Student: What is the target?

Tutor: An SseB protein N-terminal domain-containing protein from Actinomycetes, possibly just one domain of it.

Student: Here is its sequence: MLVDPVWVRENDGEVPPIQSVLGGWLLDDGRPIRFLGNPGYVPSRPDSPSDLVDAALVLLLDGRLDARQFQLLLRESTCEIALNAYGRPLVAWSPDEVRCVVAATSAVHRRTRAAGWLPVAFRELVEHLGDDLDVLVNPGGVRSVRLVGEFVRAAALLDDREAAEVCATLRDSGVGVLTETLPIAEGRPSS

And the starting nanobody, numbered sequentially along the chain: QVQLVESGGGLVQPGGSLRLSCAASGSLFEGFTVGWYRQAPGEQRESVASMFGDILINYADSVKGRFTISRDNAKNTVALQMNSLKPEDTAVYYCHATFKLKDASQQYWGQGTQVTVSS

This is the structural model for those sequences.
């Protein structure tokens, strides 16, 4: 279970409200197989993360994830990329003057003026990068970052064995990431 | 132990520029998140700019387009170029480094350098 990393516990033993939960891992025989978002998630603060990738950014920059753990969360996520008038990825300049593809991790981050937005799995994002393009994430947002293209390509290349190994390190961590087994396969489907 | 030493602070007029530098002792920056925080009197310390390795760079909204963070891994230094300074940028600026060790993060702070933007 991933809790909003900026949610503040005011009392010892206080349980995070369900609205502060970004989602959780579906387990198969103790092994995480998929992240399932919580459709009832409500940001508790203006700087609360909007989605999985935004939450992973908070954790990484706070020193609560390592690079491989962050790549795993990227691998399991989706985003939208901005398109130019020709239906190709829009190339923009980062604040530090690097050419980038523009990505929005959720609809609230579609701030860049673009002809359209293309949903992609993060693993497919590399097909839209040139040799020298980086990714500008959520421009105009409080956690806008530039991701180096080589790092993004490396995240897409994580295989299932490596992903399982990295996922196990997240379960053991407990730093800002709460893990909880949800019996979705045995539970009643939410409608 | 890592020690961080800031330099380059001072008094500057609005619209001016300063370059802060942070030197690290005894440690490689590989795998660290490094960056700059600032604290004005009576306010909480806030993040200004951060970078994770060479991989990921973040800026606070209030400084985007005006400030640029950079690092020189060979010299173990982190710099903050501050342009178009405003009176609200007046604060003590701290160099910060953190990294994850298994189940805990390690954090290191410099002593701070004063930046004053005043006419």
């Amino acid at each position: 279970m991933l809790v909003d990393p900026v949610w503040v516990r005011e009392n010892d033993g206080e349980v995070p409200p369900i609205q502060s939960v970004l989602g959780g891992w579906l387990l198969d025989d103790g092994r995480p197989i998929r992240f399932l978002g919580n459709p009832g998630y409500v940001p508790s603060r203006p700087d609360s993360p909007s989605d999985l990738v935004d939450a992973a950014l908070v954790l990484l920059l706070d020193g609560r994830l390592d690079a491989r753990q962050f790549q795993l969360l990227l691998r399991e996520s989706t985003c939208e990329i901005a398109l130019n008038a020709y239906g190709r990825p829009l190339v923009a300049w980062s604040p530090d003057e690097v050419r980038c593809v523009v990505a929005a991790t959720s609809a609230v981050h579609r701030r860049t003026r673009a002809a359209g937005w293309l949903p992609v799995a993060f693993r497919e994002l590399v097909e839209h990068l040139g040799d020298d393009l980086d990714v500008l994430v959520n421009p105009g947002g409080v956690r806008s970052v530039r991701l180096v293209g080589e790092f993004v390509r490396a995240a897409a290349l994580l295989d299932d064995r490596e992903a399982a190994e990295v996922c196990a390190t997240l379960r053991d961590s407990g730093v800002g990431v709460l893990t909880e087994t949800l019996p979705i396969a045995e539970g009643r489907p939410s409608s | 132990q890592v020690q961080l030493v800031e330099s380059g602070g001072g008094l500057v007029q609005p619209g001016g520029s300063l370059r802060l530098s942070c030197a690290a002792s005894g440690s490689l920056f590989e795998g660290f998140t490094v960056g700059w925080y600032r604290q004005a009197p009576g306010e909480q310390r806030e993040s200004v700019a951060s970078m994770f390795g060479d991989i990921l760079i973040n800026y606070a909204d209030s400084v985007k387009g005006r400030f640029t963070i950079s690092r020189d891994n060979a010299k173990n230094t982190v710099a903050l170029q501050m342009n178009s300074l405003k009176p609200e940028d007046t604060a003590v600026y701290y160099c910060h480094a953190t990294f994850k060790l298994k189940d805990a993060s390690q954090q290191y702070w410099g002593q701070g350098t004063q930046v004053t933007v005043s006419s």

Where is the site?

Tutor: It spans the target's helical Leu60 and Leu61, the loop from Gly63 to Asp66, and the strand from Val145 to Leu147. Every structure and outcome here is a computer prediction of binding, not a measurement.

Student: True or false: mutating the binder's leucine 56 to lysine, in CDR2, would boost predicted affinity.

Tutor: False; it goes down. Neither the start nor this mutant has a reliable docked position, so contacts can't say why. The start remains the running best.

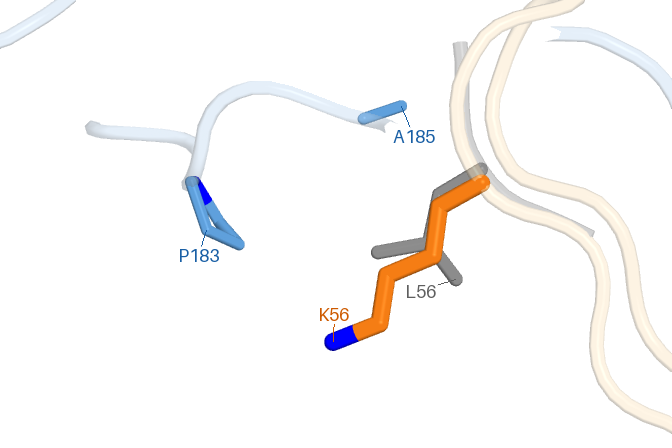
Leucine 56 to lysine near target Pro183 and Ala185, with the old binder laid onto the new pose (old side chain gray, new orange, target residues blue). Dashes in these pictures mark polar contacts in a single prediction; only those that persist from model to model count as bonds in the text.

Student: Is isoleucine 55 to threonine, next door, likely to hurt the interaction?

Tutor: Yes, it likely does. A hydrophobic side chain becomes smaller and more polar, but the placement is still too uncertain to identify a lost contact.

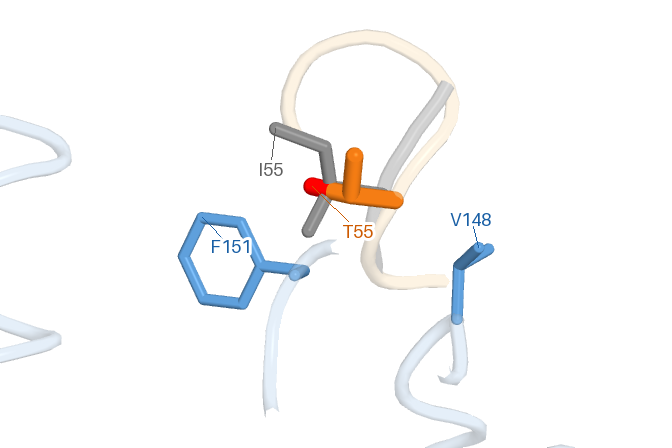
Isoleucine 55 to threonine, with target Val148 and Phe151.

Student: Up, down or flat: predicted binding after tyrosine 59 to lysine, also in CDR2?

Tutor: Down. An aromatic ring gives way to a flexible, positive chain, with no trustworthy interface to explain the cost.

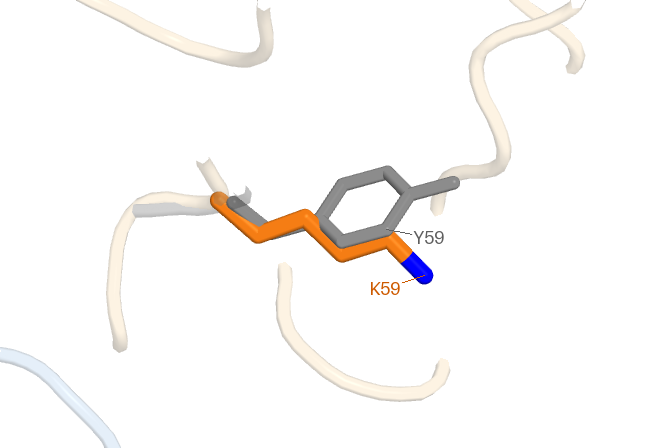
Tyrosine 59 to lysine, with the old binder laid onto the new pose and no target residue close enough to draw.

Student: Can leucine 56 to tryptophan be regarded as beneficial?

Tutor: No, it is predicted to be detrimental. The much larger hydrophobic side chain leaves the binding arrangement unresolved.

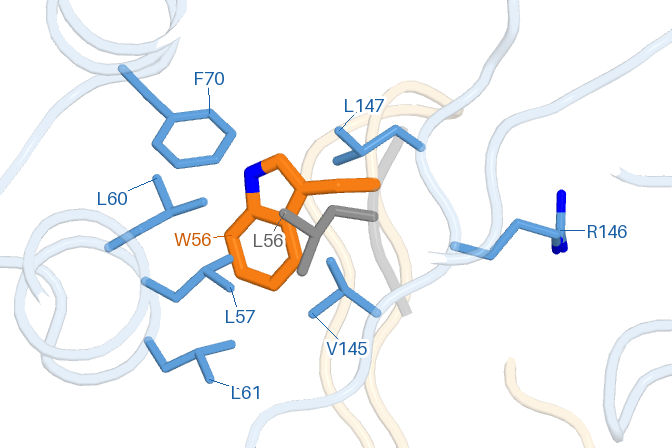
Leucine 56 to tryptophan, with target residues including Leu60, Phe70 and Val145.

Student: True or false: phenylalanine 52 to histidine, in CDR2, would raise modelled affinity.

Tutor: False; it falls. The ring becomes smaller and more polar, though neither version docks clearly enough to reveal why that matters.

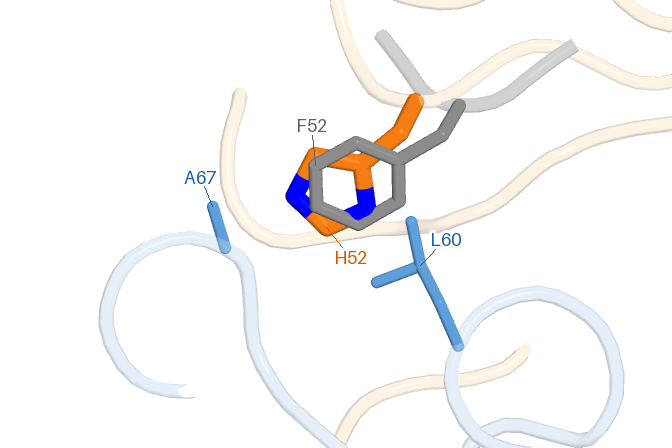
Phenylalanine 52 to histidine, with target Leu60 and Ala67.

Student: Would lysine 100 to histidine, in CDR3, be expected to hurt?

Tutor: Yes, it probably hurts. Histidine is shorter and mostly uncharged, but there are no dependable contacts to compare.

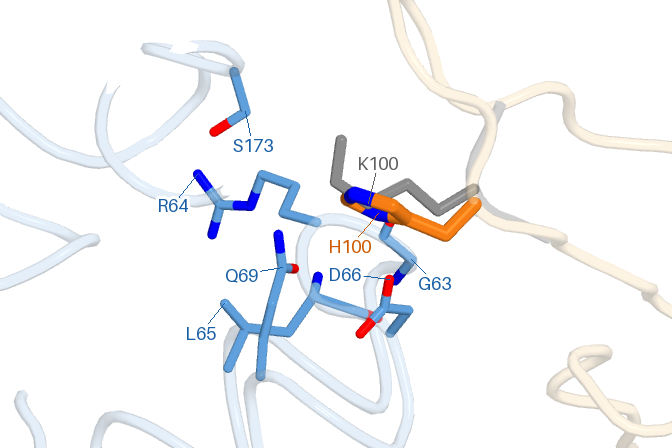
Lysine 100 to histidine, with target residues including Gly63, Arg64 and Leu65.

Student: And computed binding after lysine 100 to leucine: up, down or flat?

Tutor: Down. This removes the charge outright, and the binder still has no settled position. The start is still the running best.

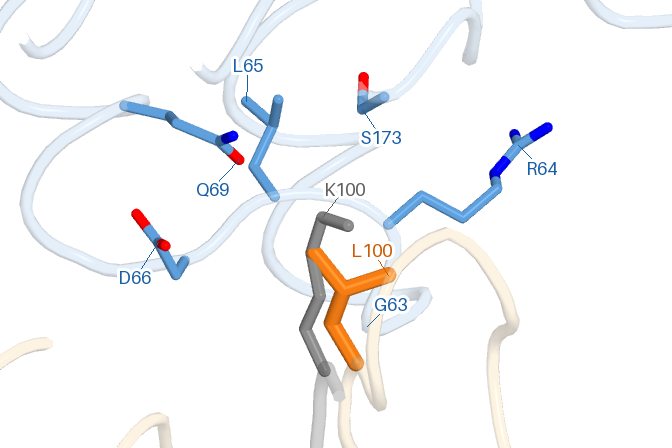
Lysine 100 to leucine, with target residues including Gly63, Arg64 and Leu65.

Student: Does asparagine 58 to phenylalanine, in CDR2, count as beneficial?

Tutor: Yes, the predicted gain is large. The binder now docks convincingly, with Phe58 against the target's Arg143 and Val145. A ring can cover valine and the hydrocarbon stretch of arginine better than a small polar amide can, which may anchor the loop. This mutant becomes the running best.

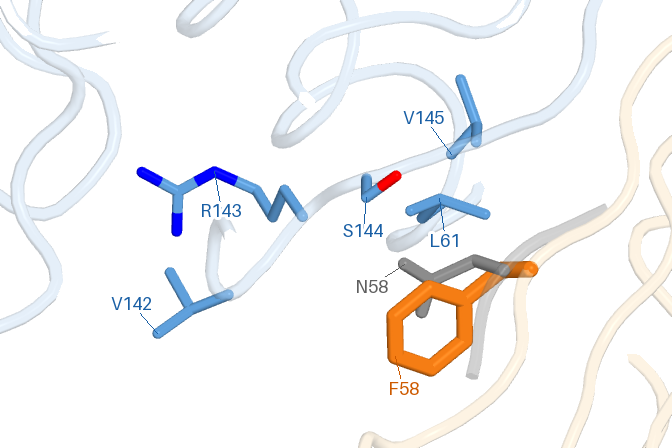
Asparagine 58 to phenylalanine, with target residues including Leu61, Arg143 and Val145.

Student: True or false: adding threonine 33 to phenylalanine, in CDR1, would boost predicted affinity.

Tutor: False; it drops sharply. Thr33 hydrogen-bonds to the backbone of target Leu60 and rests against Leu61. With phenylalanine, the docking becomes uncertain. The ring has no hydroxyl to offer and is probably too large to sit so near the helix.

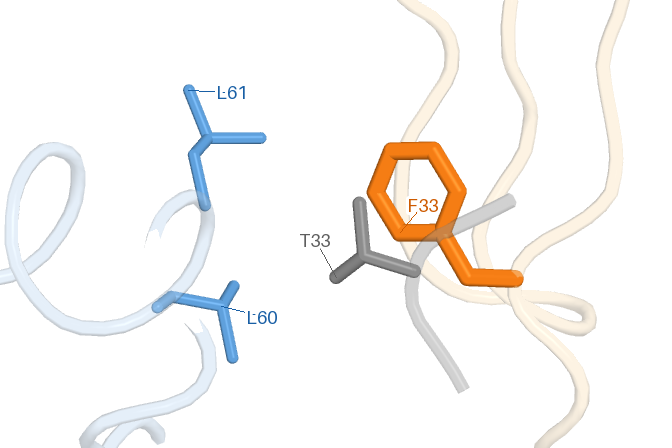
Threonine 33 to phenylalanine, with target Leu60 and Leu61.

Student: Is lysine 100 to tryptophan likely to weaken the interaction?

Tutor: Yes, it is expected to weaken it greatly. Lys100 lies along the target's Arg64 and Leu65 and makes a backbone-to-backbone hydrogen bond with Gly63. Trp100 touches Gly63 and Arg64 but loses that bond and Leu65. The binder's Thr33 also loses its hold on Leu60 and Leu61, suggesting that the bulky ring shifts more than its own loop.

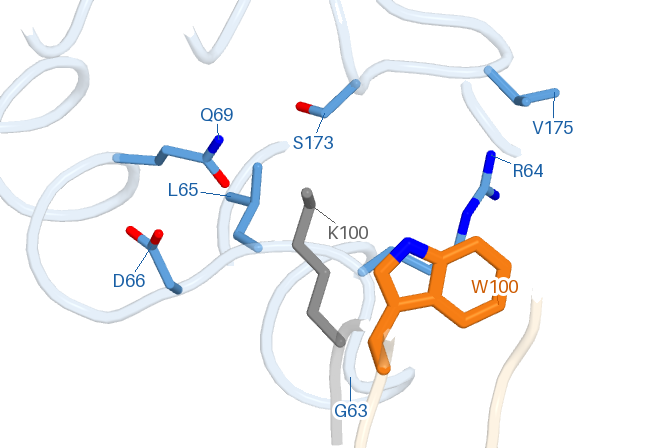
Lysine 100 to tryptophan, with target residues including Gly63, Arg64 and Leu65.

Student: Which way does modelled binding go after phenylalanine 52 to leucine?

Tutor: Far down. Phe52 nestles against target Leu60 and Ala67, whereas leucine reaches only Leu60. Elsewhere, binder Thr33 loses target Leu61, and binder Leu56 loses target Phe70. The ring seems to fill a space that helps seat its neighbors.

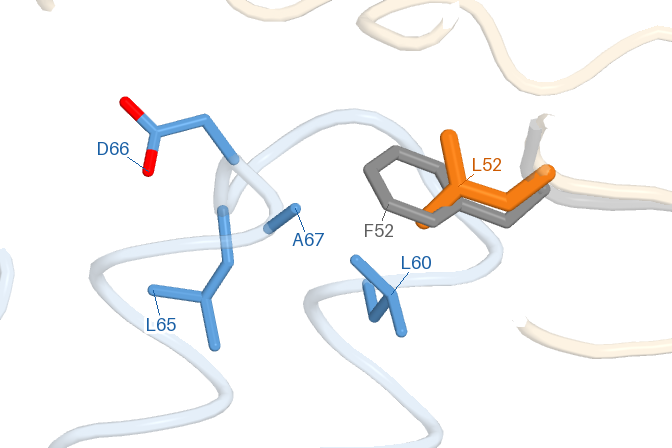
Phenylalanine 52 to leucine, with target residues including Leu60 and Ala67.

Student: Can leucine 56 to tyrosine be considered helpful for engaging the target?

Tutor: No, it is predicted to be very harmful. Leu56 sits against the target's Phe70, Val145 and Leu147, and with tyrosine the binder no longer finds a clear position. That hydrophobic patch may lack room for a ring and its hydroxyl.

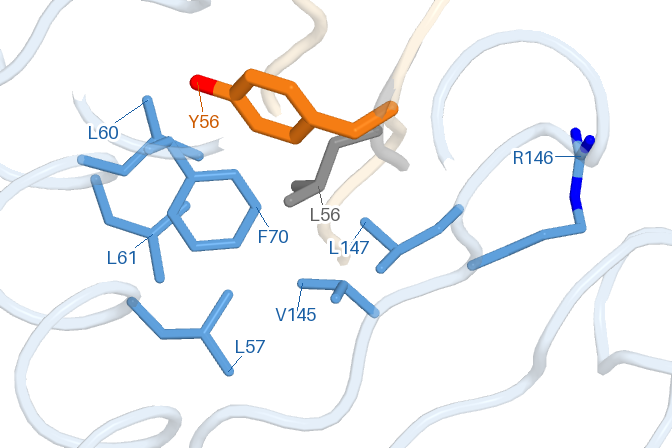
Leucine 56 to tyrosine, with target residues including Phe70, Val145 and Leu147.

Student: True or false: phenylalanine 52 to tryptophan would strengthen computed binding.

Tutor: False; it is much weaker. The fit against target Leu60 and Ala67 gives way to an uncertain placement. Since histidine and leucine also fare worse, this spot appears to suit phenylalanine's particular size, shape and nonpolar surface.

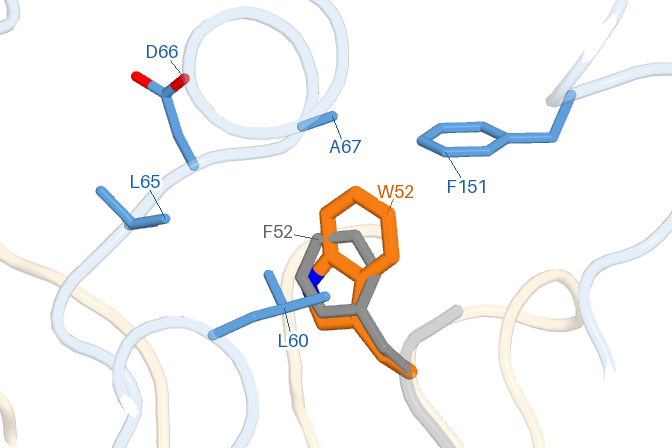
Phenylalanine 52 to tryptophan, with target residues including Leu60 and Ala67.

Student: Should we expect leucine 56 to alanine to hurt?

Tutor: No, it should actually help. Leucine's packing against target Phe70, Val145 and Leu147 is replaced by light brushes with Leu60, Val145, Arg146 and Leu147. Contacts alone don't explain the gain. Perhaps the spot is cramped and a methyl group lets the loop settle, which would also fit the losses with lysine, tryptophan and tyrosine. The running best now carries Ala56 and Phe58.

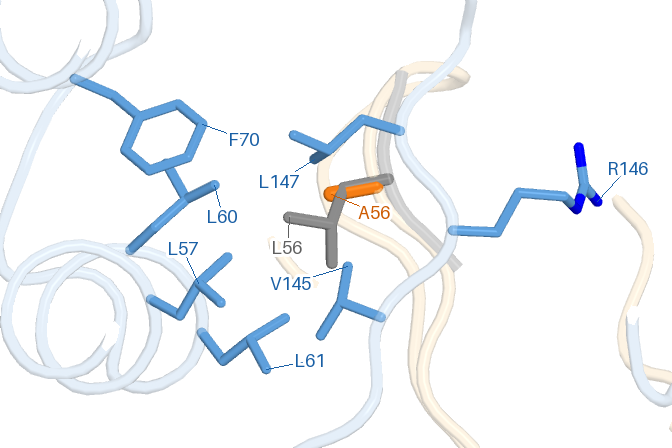
Leucine 56 to alanine, with target residues including Leu60, Val145, Arg146 and Leu147.

Student: Up, down or flat for predicted binding after isoleucine 55 to valine?

Tutor: Up. Both residues make a backbone-to-backbone hydrogen bond with target Val148 and lean on Phe151, so the contacts show no cause. Valine may fit more easily while staying hydrophobic, unlike the similarly sized threonine, although that was tried before the binder docked clearly. Val55 joins the running best.

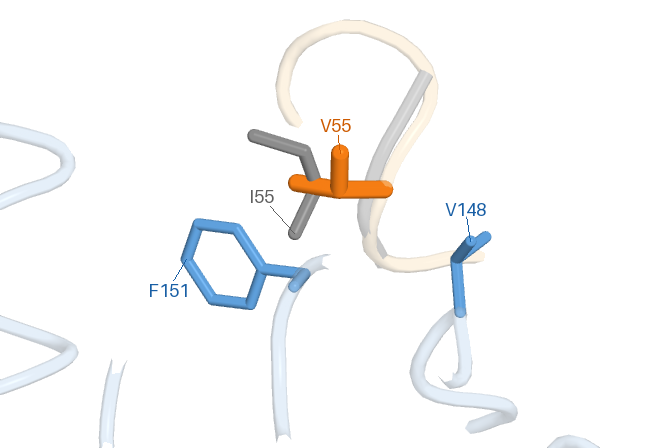
Isoleucine 55 to valine, with target Val148 and Phe151.

Student: On this background, can lysine 100 to leucine be regarded as beneficial?

Tutor: No, it is predicted to be about neutral. Leucine keeps the packing against target Arg64 and Leu65 but loses the backbone bond to Gly63. Neither that bond nor the charge seems essential here. The same mutation fares worse on the starting design, so background matters. Lys100 stays.

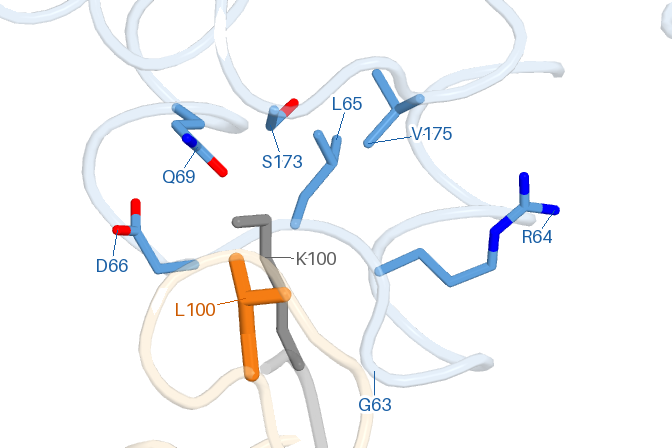
Lysine 100 to leucine, with target residues including Gly63, Arg64 and Leu65.

Student: Which design is best overall?

Tutor: The one combining asparagine 58 to phenylalanine, leucine 56 to alanine and isoleucine 55 to valine. It has a confidently modelled interface and far better predicted binding than the start.

Its sequence is: QVQLVESGGGLVQPGGSLRLSCAASGSLFEGFTVGWYRQAPGEQRESVASMFGDVAIFYADSVKGRFTISRDNAKNTVALQMNSLKPEDTAVYYCHATFKLKDASQQYWGQGTQVTVSS

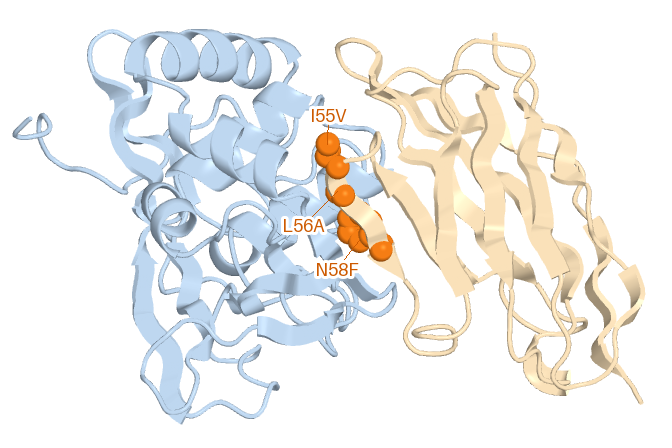
The whole final complex, with the target pale blue, the binder pale orange and side chains that differ from the start as orange spheres.

Student: So what does this target want from a binder?

Tutor: The predictions favor an interface led by CDR2. They prefer phenylalanine at binder position 58, which ends up against target Leu61 and Val145, and at 52, against Leu60 and Ala67. Position 56 does best with tiny alanine, and 55 with compact, hydrophobic valine beside target Phe151. The backbones of Val55 and Ile57 hydrogen-bond to those of target Val148 and Arg146.

Around that core, the favored design keeps Thr33 bonded to the backbone of target Leu60, Tyr59 bonded to Asp96, and lysine at 100 along Arg64 and Leu65, where leucine does about as well. Binder Thr98 bonds to the backbone of target Asp62, while binder Lys64 and Asp103 touch Pro95 and Ser173 respectively, though no mutation tests those positions.

The predictions argue against bulky rings at 33, 56 and 100, and against replacing Phe52. More tentatively, they disfavor threonine at 55 and lysine at 56 or 59.